Client: The target is bacterial translation initiation factor IF-1: MQDSDVPANGTTNNTGSSKDFLEAEGEIVELLPAATFRVRLQNGHEILGHLSGRMRMHRIRLLPGDKVKVQMTPYDLTKGRIIYRF

The starting minibinder is: GVYIRIILVDPETGEEQRGWVYADVHQRYLSYRDLRGILRRLFKPLDLLARLVYGPRVPREIRRRLRRQLRRKFRRWARRVLREQAEAEAAANQ

The predicted pose of the binder on its target:
């Protein structure tokens, strides 16, 4: 097995990447207390989603069946921020 | 920052899904070394996105195709950045 992928030190800006993220499409399954939502992603993975500040400012209301876009950090894929309703 | 849409295709049905990966970039001017580093930062969110769509054991061929798509789209973005930086340098020297 090759182990040449062990880094000597490659990242000079590693601490500055706290805002890297991924986004995926999902569907609202259930409304939960405190403006949180159970969201099912396309392969059945479920996360706990909360409305983005922008959506809260615009008083967006989500219902079961709504299609949404969810932003997640690489560090915790069990929860995310709902940033858009399609 | 750099924001890249990834198309993920179900190998059985041909159905397409969308996902996105993002790396935060604050620097005004980026070297080739900076660009390679940014591309490497995108591999982790890409791998995690693939797991969310295909399950925890993403087939090797799907991983290769997704990385090829990422590299292609990243190179397109990087070429624009380098071109714009070169034009700005030339204009500043006028």
């Amino acid at each position: 097995m090759q182990d040449s992928d062990v880094p000597a030190n490659g990242t000079t800006n590693n601490t500055g990447s706290s805002k890297d993220f991924l986004e995926a499409e999902g569907e609202i399954v259930e409304l939960l207390p405190a403006a949180t939502f159970r969201v099912r992603l396309q392969n059945g993975h479920e996360i706990l989603g909360h409305l983005s500040g922008r959506m809260r400012m615009h008083r967006i209301r989500l219902l079961p069946g709504d299609k949404v876009k969810v932003q997640m950090t690489p560090y915790d894929l069990t929860k995310g921020r709902i940033i858009y309703r399609f | 920052g750099v924001y890249i849409r990834i198309i993920l295709v179900d190998p059985e049905t041909g159905e397409e899904q969308r996902g996105w990966v993002y790396a935060d970039v604050h620097q005004r001017y980026l070297s080739y070394r900076d660009l390679r580093g940014i591309l490497r930062r995108l591999f982790k969110p890409l791998d995690l996105l693939a797991r969310l769509v295909y399950g925890p054991r993403v087939p090797r061929e799907i991983r290769r195709r997704l990385r090829r798509q990422l590299r292609r789209k990243f190179r397109r973005w990087a070429r624009r950045v380098l071109r714009e930086q070169a034009e700005a340098e030339a204009a500043a020297n006028q």

Consultant: Every structure and outcome here is a computed prediction, with no lab measurement behind it.

Client: What does L52N do to the strength of the complex?

Consultant: It is predicted to weaken it greatly. Leu52, on the binder's first helix, rests against the target's Leu41, His45, Met72 and Leu77. With asparagine, no reliable binding arrangement emerges, probably because a polar amide suits this largely oily patch poorly.

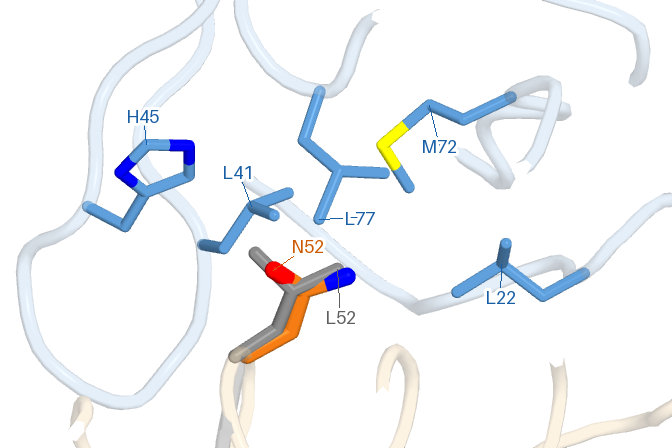
L52N overlaid on the earlier pose, old side chain gray and new orange, with target residues including Leu41, Met72 and Leu77 in blue. The close-ups each come from a single predicted structure, whose polar contacts are dashed; the description keeps to bonds found in a majority of the models.

Client: Does R41D bind better or worse than the working design?

Consultant: Far worse, by prediction. Arg41, on the same helix, forms a salt bridge with the target's Asp20. Aspartate would put two negative charges together, which may explain why the complex has no dependable placement.

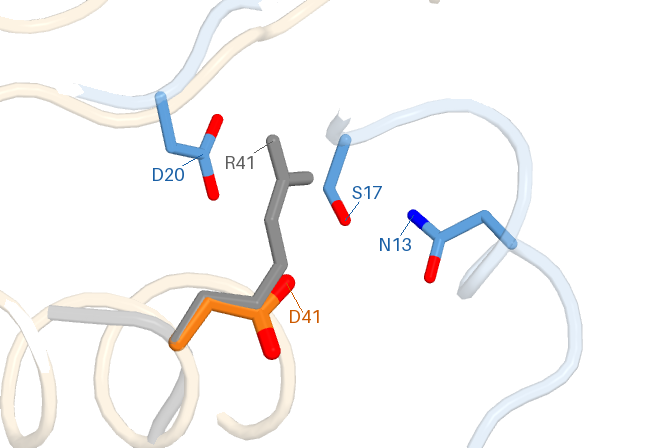
R41D overlaid on the earlier pose, near the target's Ser17 and Asp20.

Client: Does L49M reduce the binder's hold on the target?

Consultant: Yes, the modelled hold drops sharply. The helix's Leu49 sits against the target's Leu22. Methionine only grazes Leu22 and Glu23, and the binder shifts, suggesting that leucine's branched shape matters as well as its oiliness.

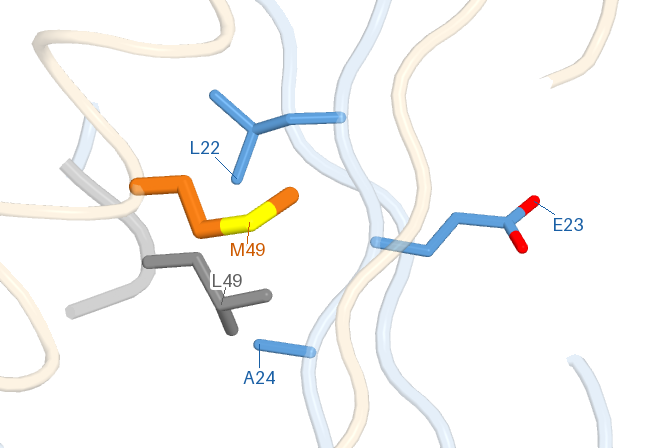
L49M with the target's Leu22, Glu23 and Ala24.

Client: Is R40Y tolerated without loss of affinity?

Consultant: Yes, predicted affinity is about the same. Neither side chain at this helix position keeps steady contact with the target. The binder's Leu52 gains a backbone hydrogen bond to the target's Asn43, without evident benefit, so Arg40 stays.

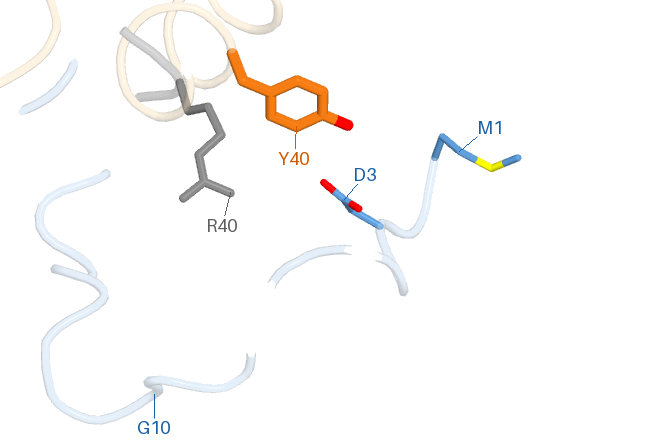
R40Y with the target's Met1, Asp3 and Gly10.

Client: How does D24E affect the complex's strength?

Consultant: Nothing notable is predicted. Asp24, in a binder loop, lies against the target's Lys19 and makes a backbone hydrogen bond with its Asp20. The longer glutamate keeps the charge and both contacts despite a shift in pose. Asp24 stays.

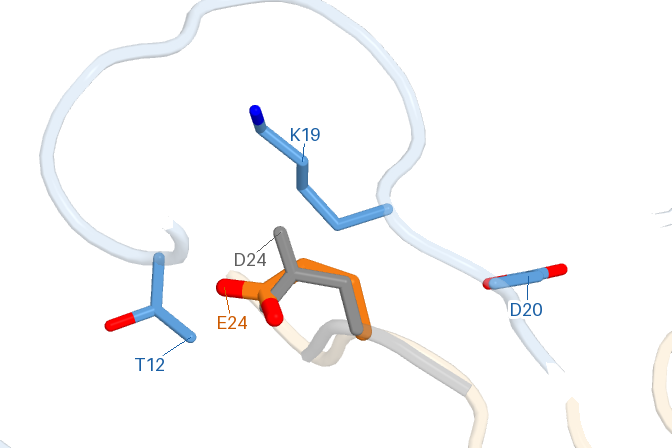
D24E near the target's Lys19 and Asp20, with the old binder overlaid on the new pose.

Client: If I order Y22S, should I expect better or worse binding?

Consultant: Expect much worse. Tyr22, on the binder's second strand, pairs backbones with the target's Phe21 and packs against it and Lys19. Serine keeps the Phe21 contacts but loses Lys19, and the binder's Arg18 stops packing against the target's Glu25. The large ring may help seat the strand.

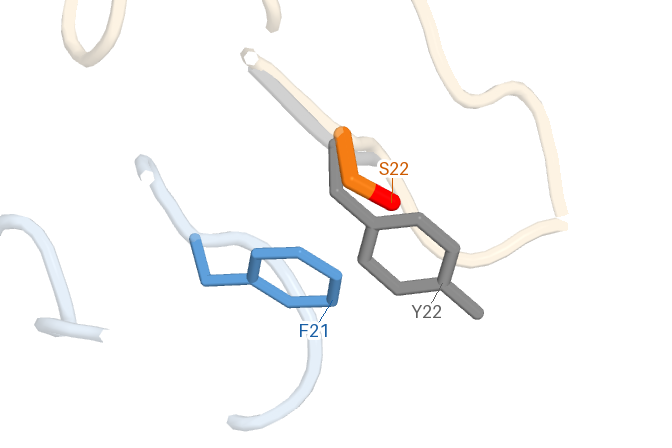
Y22S near the target's Phe21, with the old binder overlaid on the new pose.

Client: Does K44Y loosen the hold?

Consultant: No, the predicted hold becomes firmer. Both lysine and tyrosine at this helix position touch the target's Pro74, though the pose shifts. Aromatic rings often sit well against proline, a plausible reason that the contacts alone cannot establish. K44Y joins the working design.

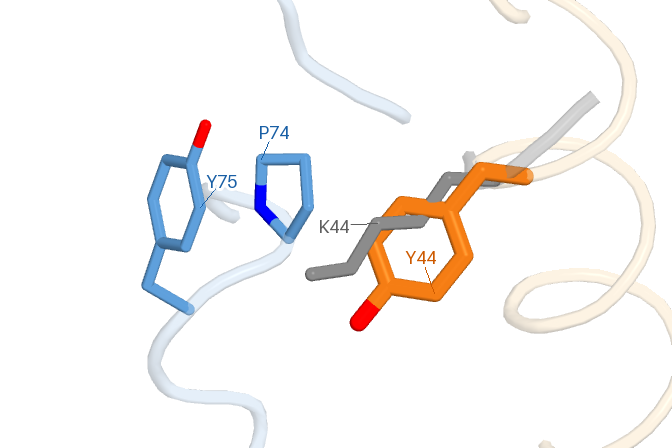
K44Y with the target's Pro74 and Tyr75.

Client: With Tyr44 in place, is D24E tolerated?

Consultant: Yes, computed affinity is essentially unchanged. The pose moves, but glutamate again preserves the contacts with the target's Lys19 and Asp20. Either acid seems to serve, and Asp24 remains.

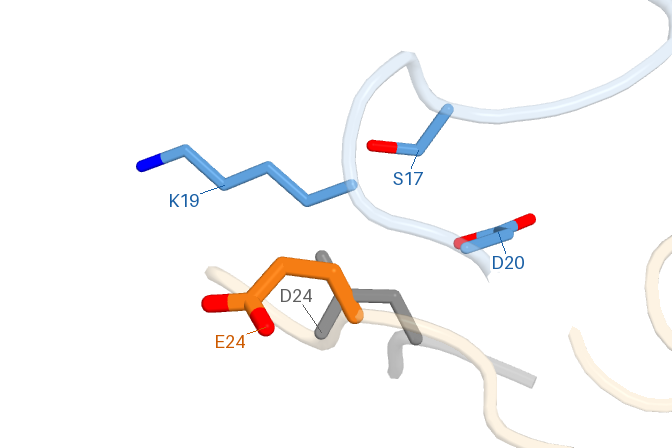
D24E with the target's Ser17, Lys19 and Asp20.

Client: What does Y3R do to binding strength?

Consultant: It weakens it greatly in the prediction. Tyr3, on the binder's first strand, packs against the target's Phe21 and Glu23 and hydrogen-bonds to Glu23 and Lys69. Arginine trades these for a salt bridge with Glu23, and the binder moves. Charge pairing apparently cannot replace the ring and hydroxyl.

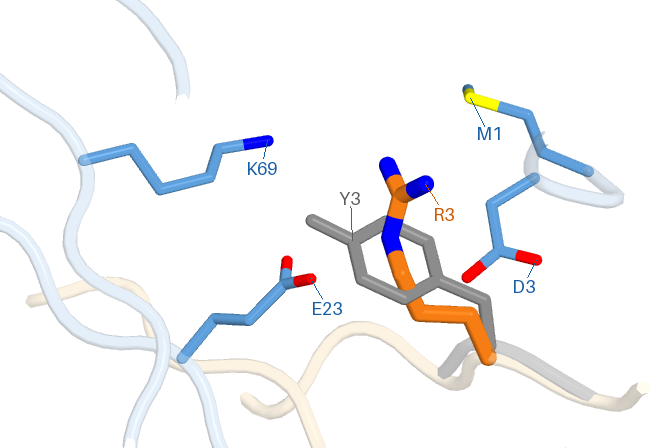
Y3R near the target's Glu23 and Lys69, with the old binder overlaid on the new pose.

Client: Would L49F bind better or worse than the working design?

Consultant: Predicted binding is far worse. Phenylalanine still meets the target's Leu22, but the pose changes. The binder's Pro45 and Leu48 gain contacts, while its Tyr3 loses the target's Phe21 and Lys69, and its Gln17 loses a hydrogen bond to the target's Gln42. As with methionine, a different shape here seems to unseat the binder.

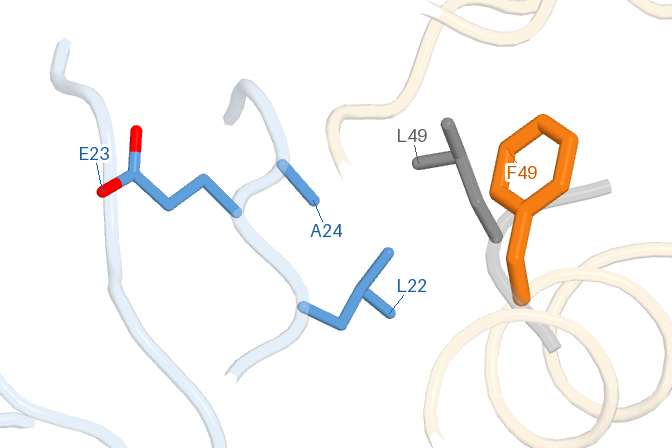
L49F with the target's Leu22, Glu23 and Ala24.

Client: Does G19N reduce the hold?

Consultant: Yes, the modelled hold is much reduced. Gly19, on the binder's second strand, just brushes the target's Glu23. Asparagine leaves no convincing bound arrangement. Perhaps there is no room for it beside the binder's Trp20, which pairs backbones with that glutamate.

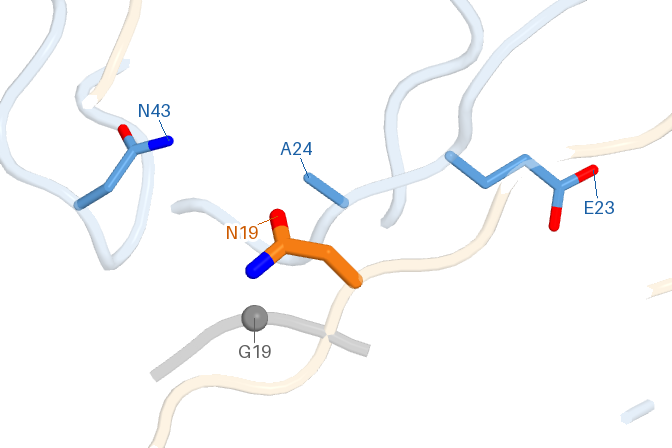
G19N with the target's Glu23, Ala24 and Asn43.

Client: Is L52F tolerated without losing affinity?

Consultant: No, predicted affinity falls. Phenylalanine keeps leucine's contacts with the target's Leu41, Asn43, His45 and Met72, and adds Leu22 and Leu77 as the binder shifts. Touching more need not mean fitting better. The loss is milder than with asparagine, suggesting that the patch prefers an oily group of leucine's size.

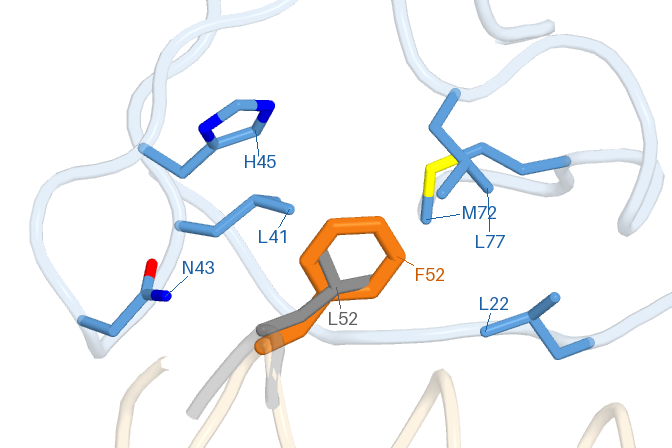
L52F with target residues including Leu22, Leu41, His45, Met72 and Leu77.

Client: What does L48I do to the complex's strength?

Consultant: Nothing notable, as modelled. The helix's Leu48 lies against the target's Pro74 and Leu77. Isoleucine keeps both and adds Leu22 in a shifted pose, where the binder's Tyr44 also reaches the target's Tyr75. Either branched oily residue appears adequate, and Leu48 stays.

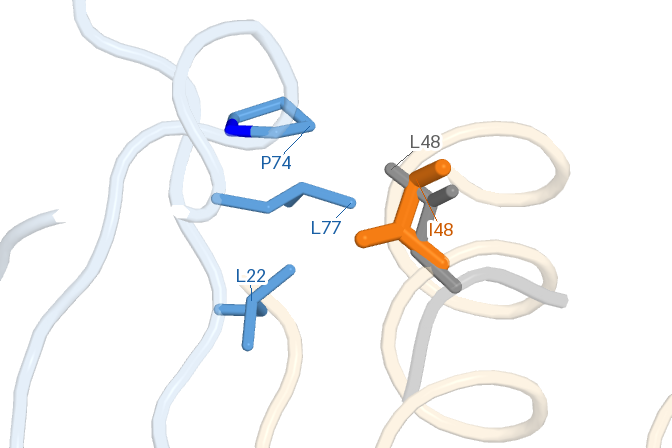
L48I with the target's Leu22, Pro74 and Leu77.

Client: I'm considering Y3W. Does it bind better or worse?

Consultant: Far worse, by prediction. No trustworthy pose remains. Tryptophan is aromatic but bulkier, and lacks the hydroxyl tyrosine offers the target's Glu23 and Lys69. Together with arginine, this suggests a need for tyrosine's particular shape and hydrogen bonding.

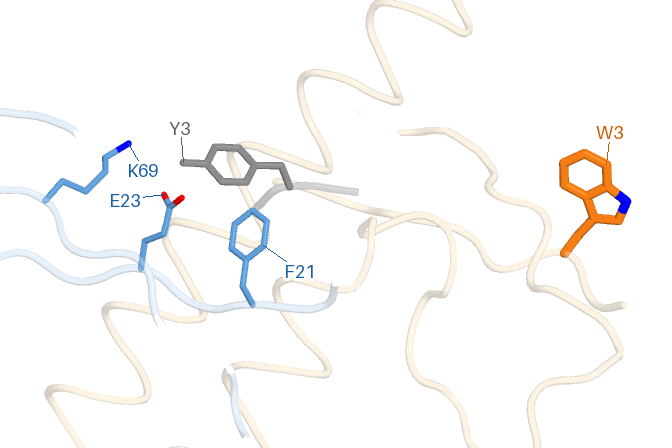
Y3W overlaid on the earlier pose, near the target's Phe21, Glu23 and Lys69.

Client: Does A23S weaken the hold?

Consultant: Yes, the predicted hold falls steeply. Ala23, on the binder's second strand, has only a glancing contact with the target's Asp20, yet serine leaves the docking uncertain. That contact does not explain so large an effect.

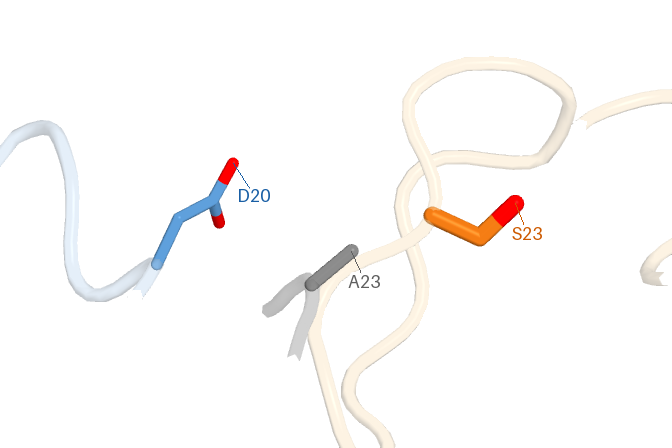
A23S overlaid on the earlier pose, near the target's Asp20.

Client: Is P45L tolerated without loss of affinity?

Consultant: Yes, and predicted affinity even improves. The helix's Pro45 only skims the target's Phe21 and Leu22, whereas leucine packs against Asp20, Phe21 and Pro74. It probably fills spare space and may suit the helix better. The pose shifts, and the binder's Gln17 loses its hydrogen bond to the target's Gln42 while Tyr44 leaves the target's Pro74. P45L joins the working design.

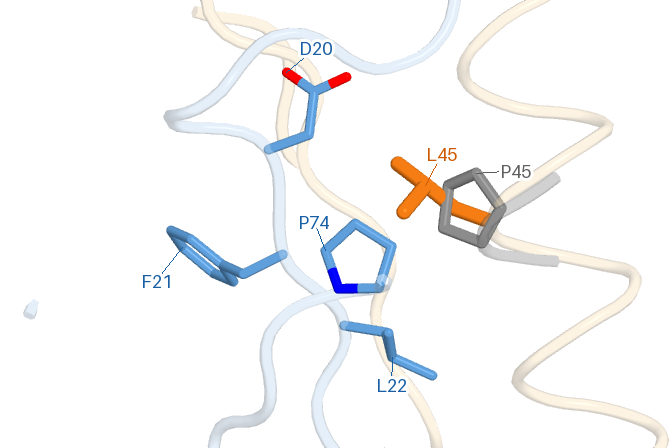
P45L near the target's Asp20, Phe21, Leu22 and Pro74, with the old binder overlaid on the new pose.

Client: What does L30I do to binding strength?

Consultant: Nothing notable is predicted. Neither residue at this binder loop position has a lasting target contact, so Leu30 stays.

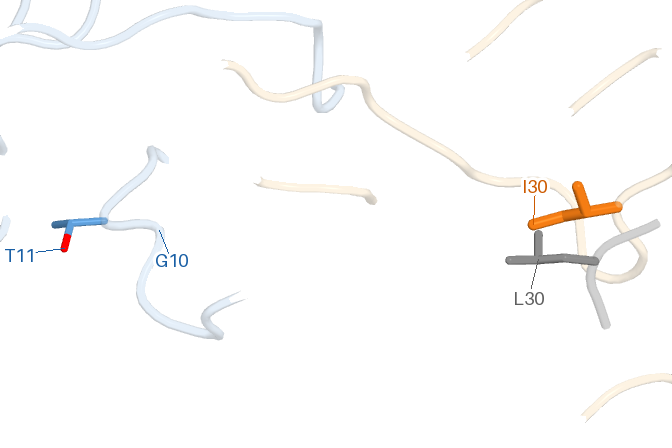
L30I with the target's Gly10 and Thr11.

Client: Which design comes out best?

Consultant: K44Y/P45L, which has a confidently modelled interface and is predicted to bind far better than the start: GVYIRIILVDPETGEEQRGWVYADVHQRYLSYRDLRGILRRLFYLLDLLARLVYGPRVPREIRRRLRRQLRRKFRRWARRVLREQAEAEAAANQ

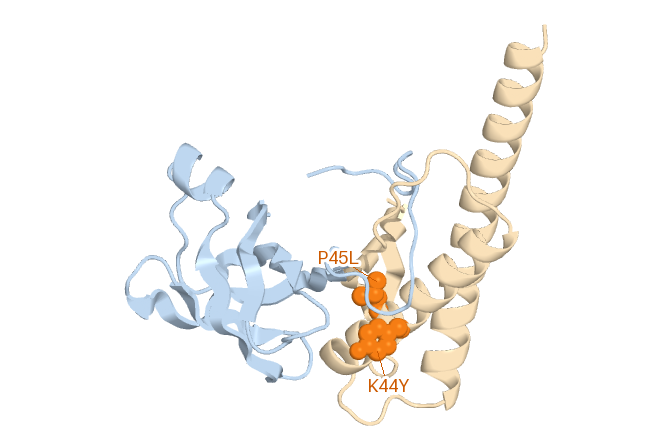
The final complex, target pale blue and binder pale orange, with the side chains changed by K44Y/P45L as orange spheres.

Client: What does this target want from a binder?

Consultant: The predictions favor a paired strand backed by a closely fitting, oily helix face. The binder's Trp20 and Tyr22 pair backbones with the target's Glu23 and Phe21, with tyrosine preferred over serine at 22 and the small Gly19 and Ala23 left alone. The binder's Tyr3 supplies a ring and hydroxyl for the target's Phe21, Glu23 and Lys69. Its Arg18 and Arg41 offer positive charges to the target's Glu25 and Asp20, though edits to Arg18 and Trp20 are untested.

On the helix, they favor leucine at 45 against the target's Phe21 and Pro74, at 49 against Leu22, and at 52 against Leu41, His45, Met72 and Leu77. Binder position 48 accepts leucine or isoleucine, and loop position 24 either acid. Tyrosine is favored at 44, although it has no steady target contact in the final pose.

They argue against a negative charge at binder position 41, a polar amide at 52, phenylalanine at 49 or 52, methionine at 49, and arginine or tryptophan at 3. Extra bulk seems to help where space is spare, but not where the fit is already close.